A nanobody against Cdkl2 from Acrasis kona

An arginine in a loop of the target is the landmark of this site, because the starting nanobody meets it with both its framework and its long CDR3 loop. All structures and binding outcomes described here are computed, not measured.

The target sequence is MKRIFTVIDLRVNHDKEIPLRADVRLENHRWEATSSRNDILSVSLKPGMQPGVKYPNHNATFVCRGLRAGQATVTFVYRLPNDTVELQKRRVIFNVLNK

The starting nanobody is QVQLQESGGGLVQAGGSLRLSCAASGSISSRSLMGWYRQAPGKEREFVAGITSTRSTSYADSVKGRFTISRDNAKNTVYLQMNSLKPEDTAVYYCAVEQFRDTDDVYAPWNSEIYWGQGTQVTVSS

Modelled complex:
């Protein structure tokens, strides 16, 4: 089956936030993210929940920042830390643009 | 597909122990979570414990330190050792296998298939 992934256009020095839901049943599992081209697009975990606000459906928000014109794929994996079994895997493609 | 058969339920006094077994037949993906859920009368089914094919475990807070999940990959069997049982542990316990699909789009909903056993009754008397 052919897989079609979302493509996001993002200007250099701009950010896109990607919220991902966690399964509250699976304590200690967390989302991890990697960029296929860290020189084109960086990804980092936004720290914790915002103070004084509950977001029951948002356990992780990743900040993707455009660094250089080009294309990069961000892969998100939901698992116990250091486990080789990836329970959920997600992908998005970024087109990073100079303008 | 996947068929599940639980065993080991029964009646036990508070403070006692039971060991549940769940044998799975059919094809089970290495990308899977085998586990136990329970449902008391009038309540929603709740997660109890889960284990991956690499033996990474997860437990509900209410059972941590008392219940231990284990898995025999050669037999496709999962076990739940339940110690220090309390009346509030009384429920029908269901074995489940949750199988996860390969990579999906970032905006895709949670993408798994769950297979359920028929359940086994655990009753803890005071």

Numbering runs sequentially along each chain, without an antibody scheme. That arginine, target Arg25, hydrogen-bonds to binder Tyr37, rests against Phe47 and forms a salt bridge with Glu98. Nearby, CDR3 follows the target strand from Leu87 to Val92, with binder Asp104 and Val106 pairing with it backbone to backbone. Each candidate carries substitutions in the nanobody and is compared with the parent, the best design so far.

The first candidate, S30I with P109L, is far less likely to bind, by the model. In the parent, Ser30 only grazes target Val85, and the backbone of Pro109 hydrogen-bonds to target Arg90. The model cannot place the candidate reliably, so there are no new contacts to explain the drop.

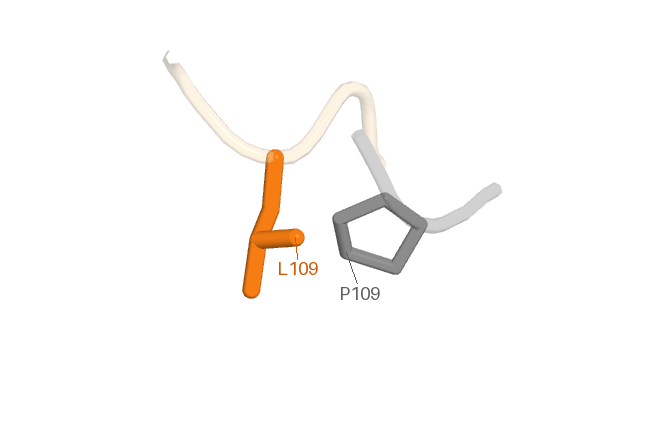
P109L is shown with the old side chain in gray and the new in orange; target residues, blue in these close-ups, are too distant to appear. Here and below, any dashes link polar atoms that lie close in one sampled model; some don't hold up in repeat predictions, and the text doesn't count them.

S58E with D104T is predicted to be very harmful, and yields no dependable model of the complex. Binder Asp104 forms a salt bridge with target Arg3, which neutral threonine cannot keep. Glutamate at 58 would also bring negative charge near target Glu27. Either could be responsible.

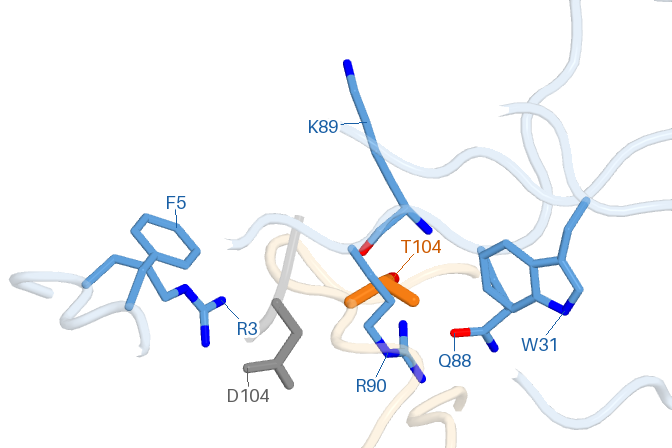
D104T is shown with target Arg3, Phe5, Lys89 and Arg90.

Combining S30L, D104G and V106Q gives a much poorer predicted binder, again without a reliable placement. Glycine removes the charge at 104 and may loosen the backbone that pairs with target Lys89 and Arg91. Glutamine puts a polar group where Val106 meets the greasy target Phe76 and Val92. Both are plausible costs, though neither can be separated from S30L.

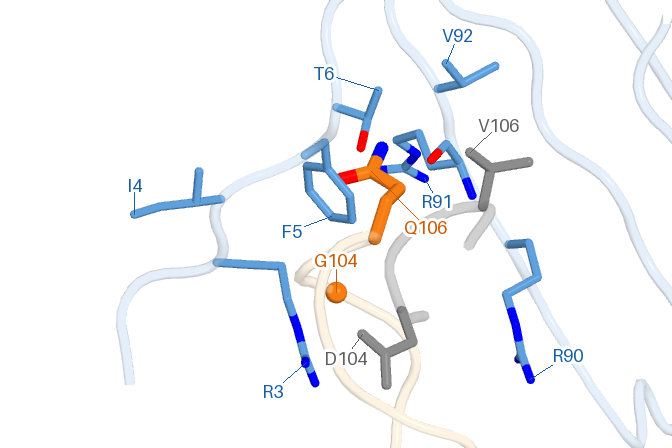
V106Q and D104G are shown with target Arg3 to Thr6 and Arg90 to Val92.

T52H, S56R and S58R, all in CDR2, are together predicted to destabilize the complex. His52 reaches target Val85 and Leu87, Arg56 trades serine's hydrogen bond to Asp83 for contact with Leu80, and Arg58 pairs with Glu27. However, binder Lys64 loses its own salt bridge to Glu27, and Tyr37 and Phe47 let go of target Arg25. The new contacts seem to come at the framework's expense.

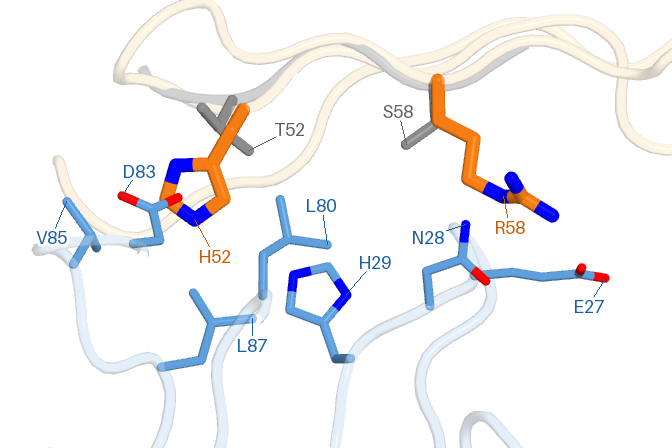
S58R and T52H are shown with target Glu27, His29, Val85 and Leu87.

With S58A and F100D, the nanobody is predicted to bind far more weakly and has no well-defined position. Binder Phe100 lies against target Leu87 and Gln88, and a small, charged aspartate is probably a poor cover for leucine. The loss of the Ser58 hydroxyl may also contribute.

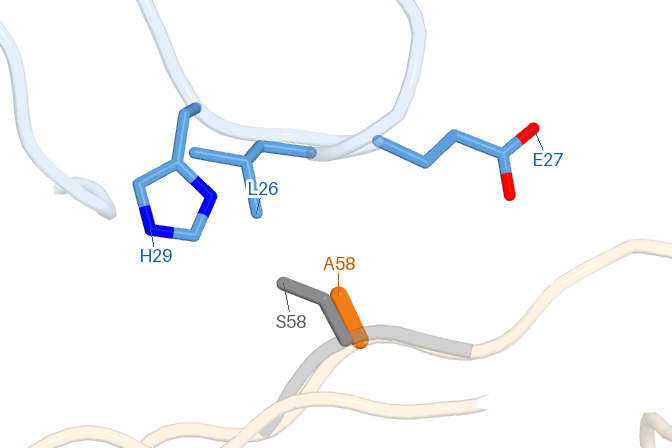
S58A is shown with target Leu26, Glu27 and His29.

V106P with W110F is less likely to bind, by the model. Proline has no backbone NH, and the main-chain pairing of position 106 with target Arg91 disappears. Pro106 keeps Val92 but exchanges Phe76 for Thr6 and Ile18, while binder Thr103 loses Arg3, Phe5 and Lys89. Phe110 retains tryptophan's contacts with target Asp23, Tyr78 and Gln88, so disturbed strand pairing is the likelier explanation.

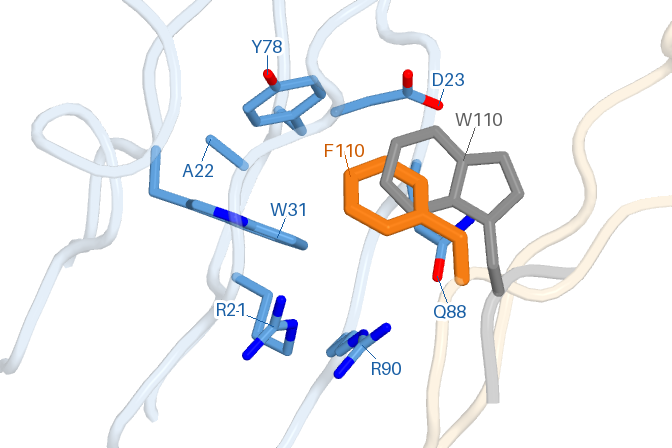
W110F is shown with target Asp23, Trp31, Tyr78 and Gln88.

The pair R31K and Y107F is predicted to be very harmful, leaving the binding position uncertain. In the parent, Arg31 engages both the carboxylate and the backbone of target Glu86, and Tyr107 leans on Thr6. Lysine keeps the charge and phenylalanine keeps the ring, so these contacts do not explain so large a drop.

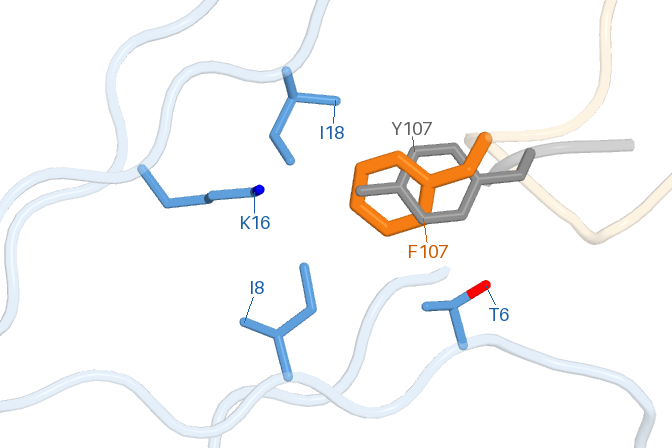
Y107F is shown with target Thr6, Ile8, Lys16 and Ile18.

T103L with I114K is predicted to stabilize the complex. Leu103 gives up a backbone hydrogen bond to target Arg3 but stays against Phe5, Lys89, Arg90 and Arg91, where the ring and the long aliphatic stems should suit a hydrophobic side chain. Lys114, replacing a residue with no lasting contact, sits near the like-charged target Arg25, hardly an obvious benefit. Binder Trp110 gains hydrogen bonds to Asp23 and Gln88 as Asn111 loses those to Gln88 and Arg90. Both substitutions go into the new parent.

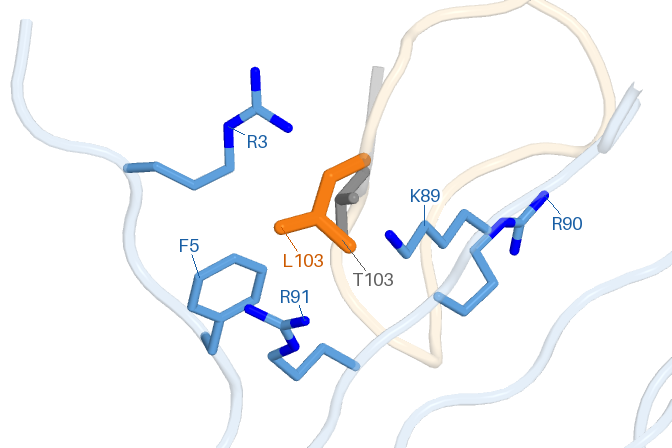
T103L is shown with target Arg3, Phe5 and Lys89 to Arg91.

R31K, T54Y and W-for-F at position 100 (F100W) make a better predicted binder. Tyr54 drops threonine's hydrogen bond to target Asp83, but reaches far enough to bond with His29 and lay its ring against Leu80 as well as Val85. Lys31 keeps the bond to the Glu86 backbone and adds contact with Leu87, while Trp100 covers Leu87 and Gln88 as phenylalanine did. Fuller coverage of this hydrophobic patch may explain the gain. All three are carried forward, including R31K, which fared badly alongside Y107F.

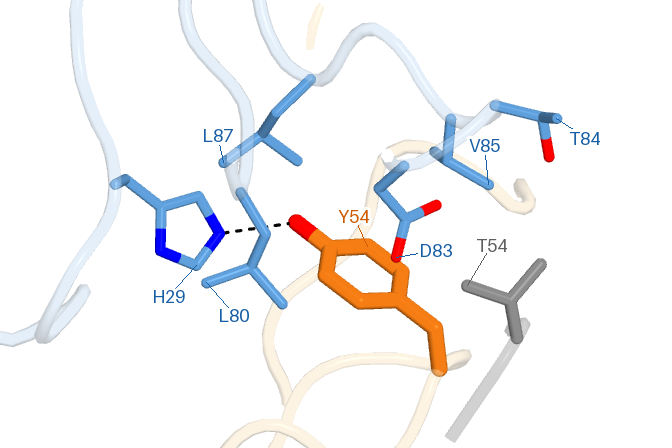
T54Y is shown with target His29, Leu80, Asp83 and Val85.

The reversions Y54T and L103T are predicted to be harmless, with essentially no change. Thr54 leaves target His29 and Leu80 but recovers Asp83, and Thr103 loses its side contacts with Arg90 and Arg91 but regains the backbone bond to Arg3. These trades may balance, which cautions against crediting Tyr54 or Leu103 for the earlier gains. The parent stays.

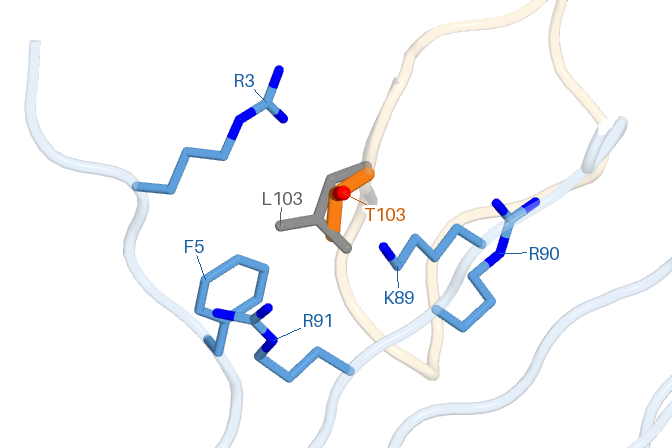
L103T is shown with target Arg3, Phe5 and Lys89 to Arg91.

S58Y with D102Y is much less likely to bind, by the model, which finds no convincing arrangement for it. Binder Ser58 now fits against target Arg25 and Glu27, where a tyrosine ring may be too bulky. Asp102 only brushes target Lys89, but its replacement removes a negative charge beside a basic strand.

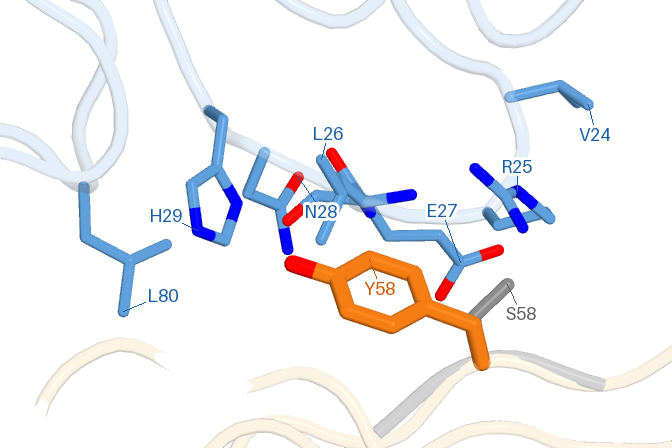
S58Y is shown with target Val24 to His29 and Leu80.

K31N and W100F together are predicted to weaken binding greatly. The shorter, neutral Asn31 loses the hydrogen bond to the target Glu86 backbone and hardly reaches Glu86 or Leu87. Phe100 still covers Leu87 and Gln88, so position 31 is the stronger suspect. Binder Leu33 also slips off target Arg25, and Tyr54 no longer rests against His29.

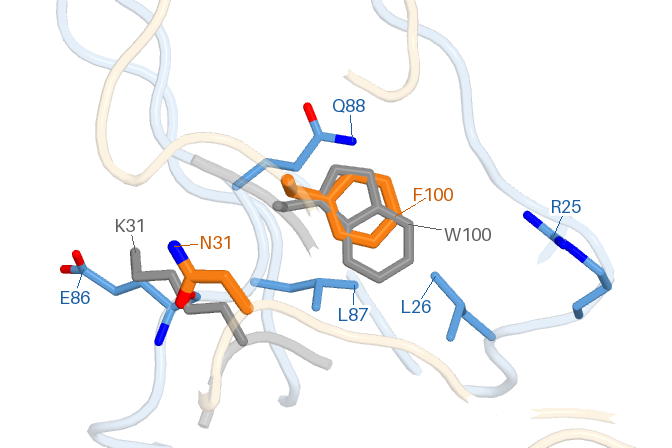
W100F and K31N are shown with target Arg25, Leu26 and Glu86 to Gln88.

S58N with L103F gives a poorer predicted binder. Asn58 keeps serine's contacts and adds a hydrogen bond to the target Val24 backbone, but binder Lys64 loses its salt bridge to Glu27. Phe103 makes a backbone bond to Arg3 while leaving Phe5 and Arg90, suggesting that the ring fits this spot less well than leucine.

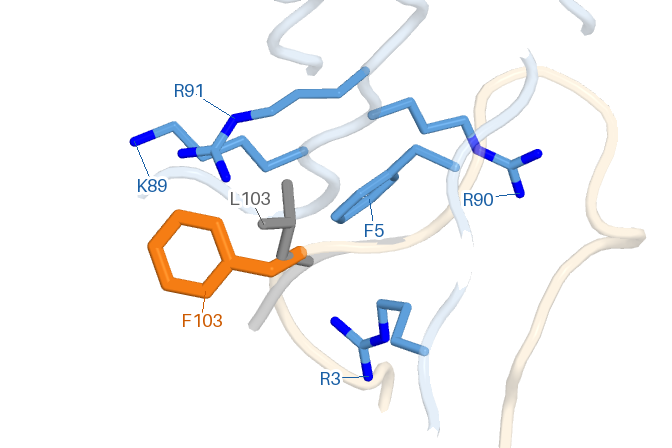
L103F is shown with target Arg3, Phe5 and Lys89 to Arg91.

S30R with P109D is predicted to be helpful. Arg30 only skims target Val85 and Leu87, and Asp109 makes the same backbone bond to Arg90 that proline did. Binder Trp110 gains the target Arg21 backbone and Leu26, while Val106 loses a bond to Arg90. The direct contacts explain little, though charged side chains may suit these peripheral positions better than the hydrophobic ones tried earlier. This candidate becomes the parent.

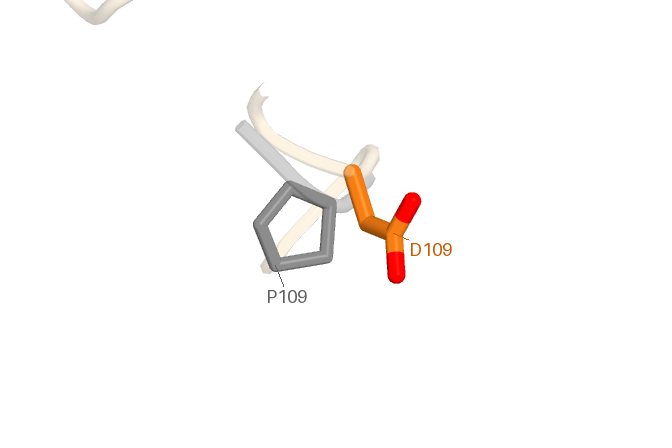
P109D is shown with no target residue near enough to be drawn.

S32Y with L103I is predicted to destabilize the complex severely. Tyr32, like serine, is only in marginal contact with target Leu87, and Ile103 reproduces leucine's contacts in this parent. The losses lie in CDR2, where Tyr54 leaves target Leu80 and Ser58 leaves Arg25 and Glu27. The binder may have shifted, but the local contacts do not say why.

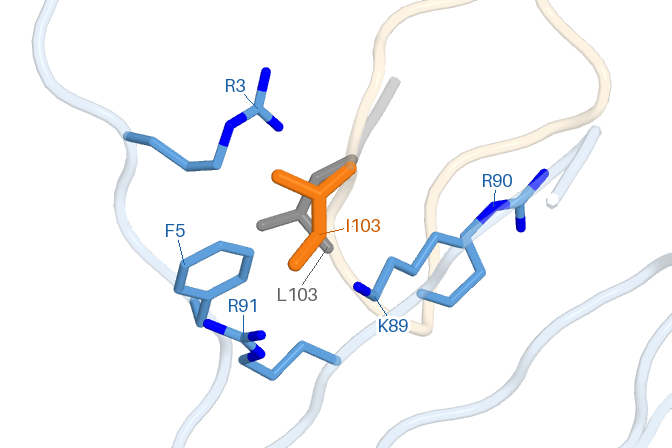
L103I is shown with target Arg3, Phe5 and Lys89 to Arg91.

With Y107F and W110F, the nanobody is predicted to bind more tightly. Phe107 keeps target Thr6 and adds Ile18, a natural partner for a nonpolar ring. Phe110, surprisingly, gives up all of tryptophan's lasting contacts, including Asp23, Leu26 and Tyr78. Meanwhile, the backbones of binder Asp105 and Val106 take up target Arg90 as Asp109 releases it, and Ser58 bonds to the Glu27 backbone. CDR3 may be settling better along the strand. Both substitutions are kept, although each appeared in an earlier losing candidate, so their value seems to depend on their surroundings.

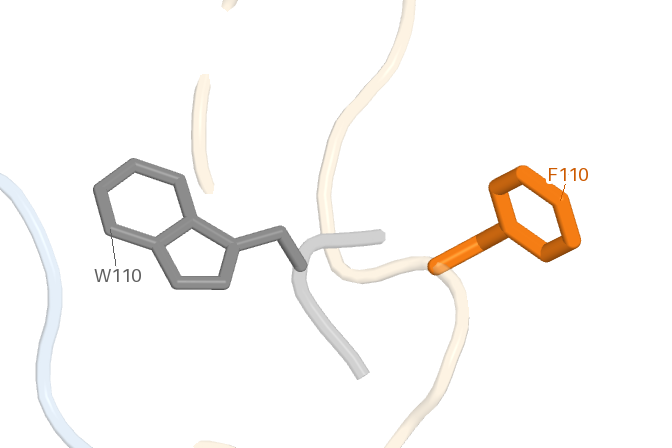
W110F is shown with no target residue close enough to appear.

L103T with F107A is a far poorer predicted binder, with no trustworthy model of the complex. Alanine removes the ring that covers target Thr6 and Ile18, and threonine shortens the side chain facing Phe5 and Lys89 to Arg91. Since Thr103 was tolerated earlier, suspicion falls on F107A, although it is not tested alone.

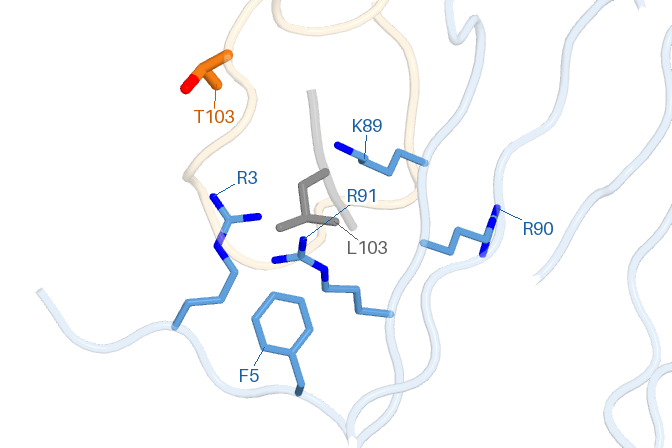
L103T is shown with target Arg3, Phe5 and Lys89 to Arg91.

The best design overall is therefore the parent that acquired Y107F and W110F, and it also carries S30R, R31K, T54Y, F100W, T103L, P109D and I114K. It is a far better predicted binder than the starting nanobody, and its interface is modelled with confidence.

Its sequence is QVQLQESGGGLVQAGGSLRLSCAASGSISRKSLMGWYRQAPGKEREFVAGITSYRSTSYADSVKGRFTISRDNAKNTVYLQMNSLKPEDTAVYYCAVEQWRDLDDVFADFNSEKYWGQGTQVTVSS

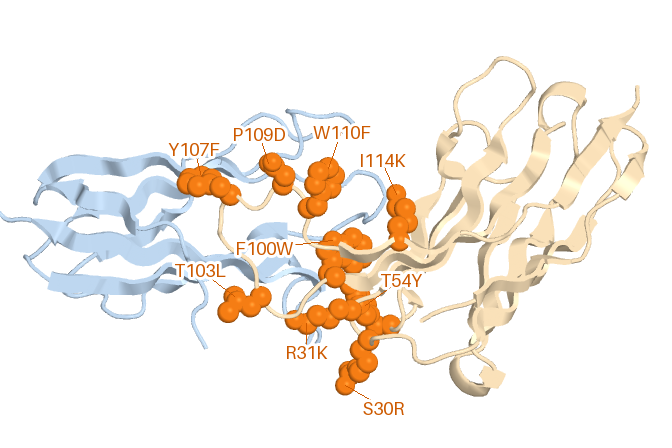
The final complex is shown with the target in pale blue, the binder in pale orange and the substituted side chains as orange spheres.

The predictions favor a CDR3 that pairs with the target strand from Lys89 to Arg91 and offers backbone hydrogen bonds to Arg90. That means keeping binder Asp104, Asp105 against target Thr6, and Val106 against Phe76 and Val92. They favor an aromatic ring at 107 for Thr6 and Ile18, another at 100 for Leu87 and Gln88, and leucine or threonine at 103 beside Phe5. Elsewhere, they favor binder Tyr37, Phe47 and Glu98 around target Arg25, Lys64 paired with Glu27, and a long basic side chain at 31 reaching the Glu86 backbone. Position 54 accepts tyrosine or threonine, and the contacts of Trp110 appear dispensable.

The predictions disfavor candidates that replace Ser58 or Asp104, put proline or glutamine at 106, shorten 31 to asparagine, strip the ring from 100 or 107, or make position 30 hydrophobic. Every substitution here is tested alongside others, so these preferences are inferences from combinations.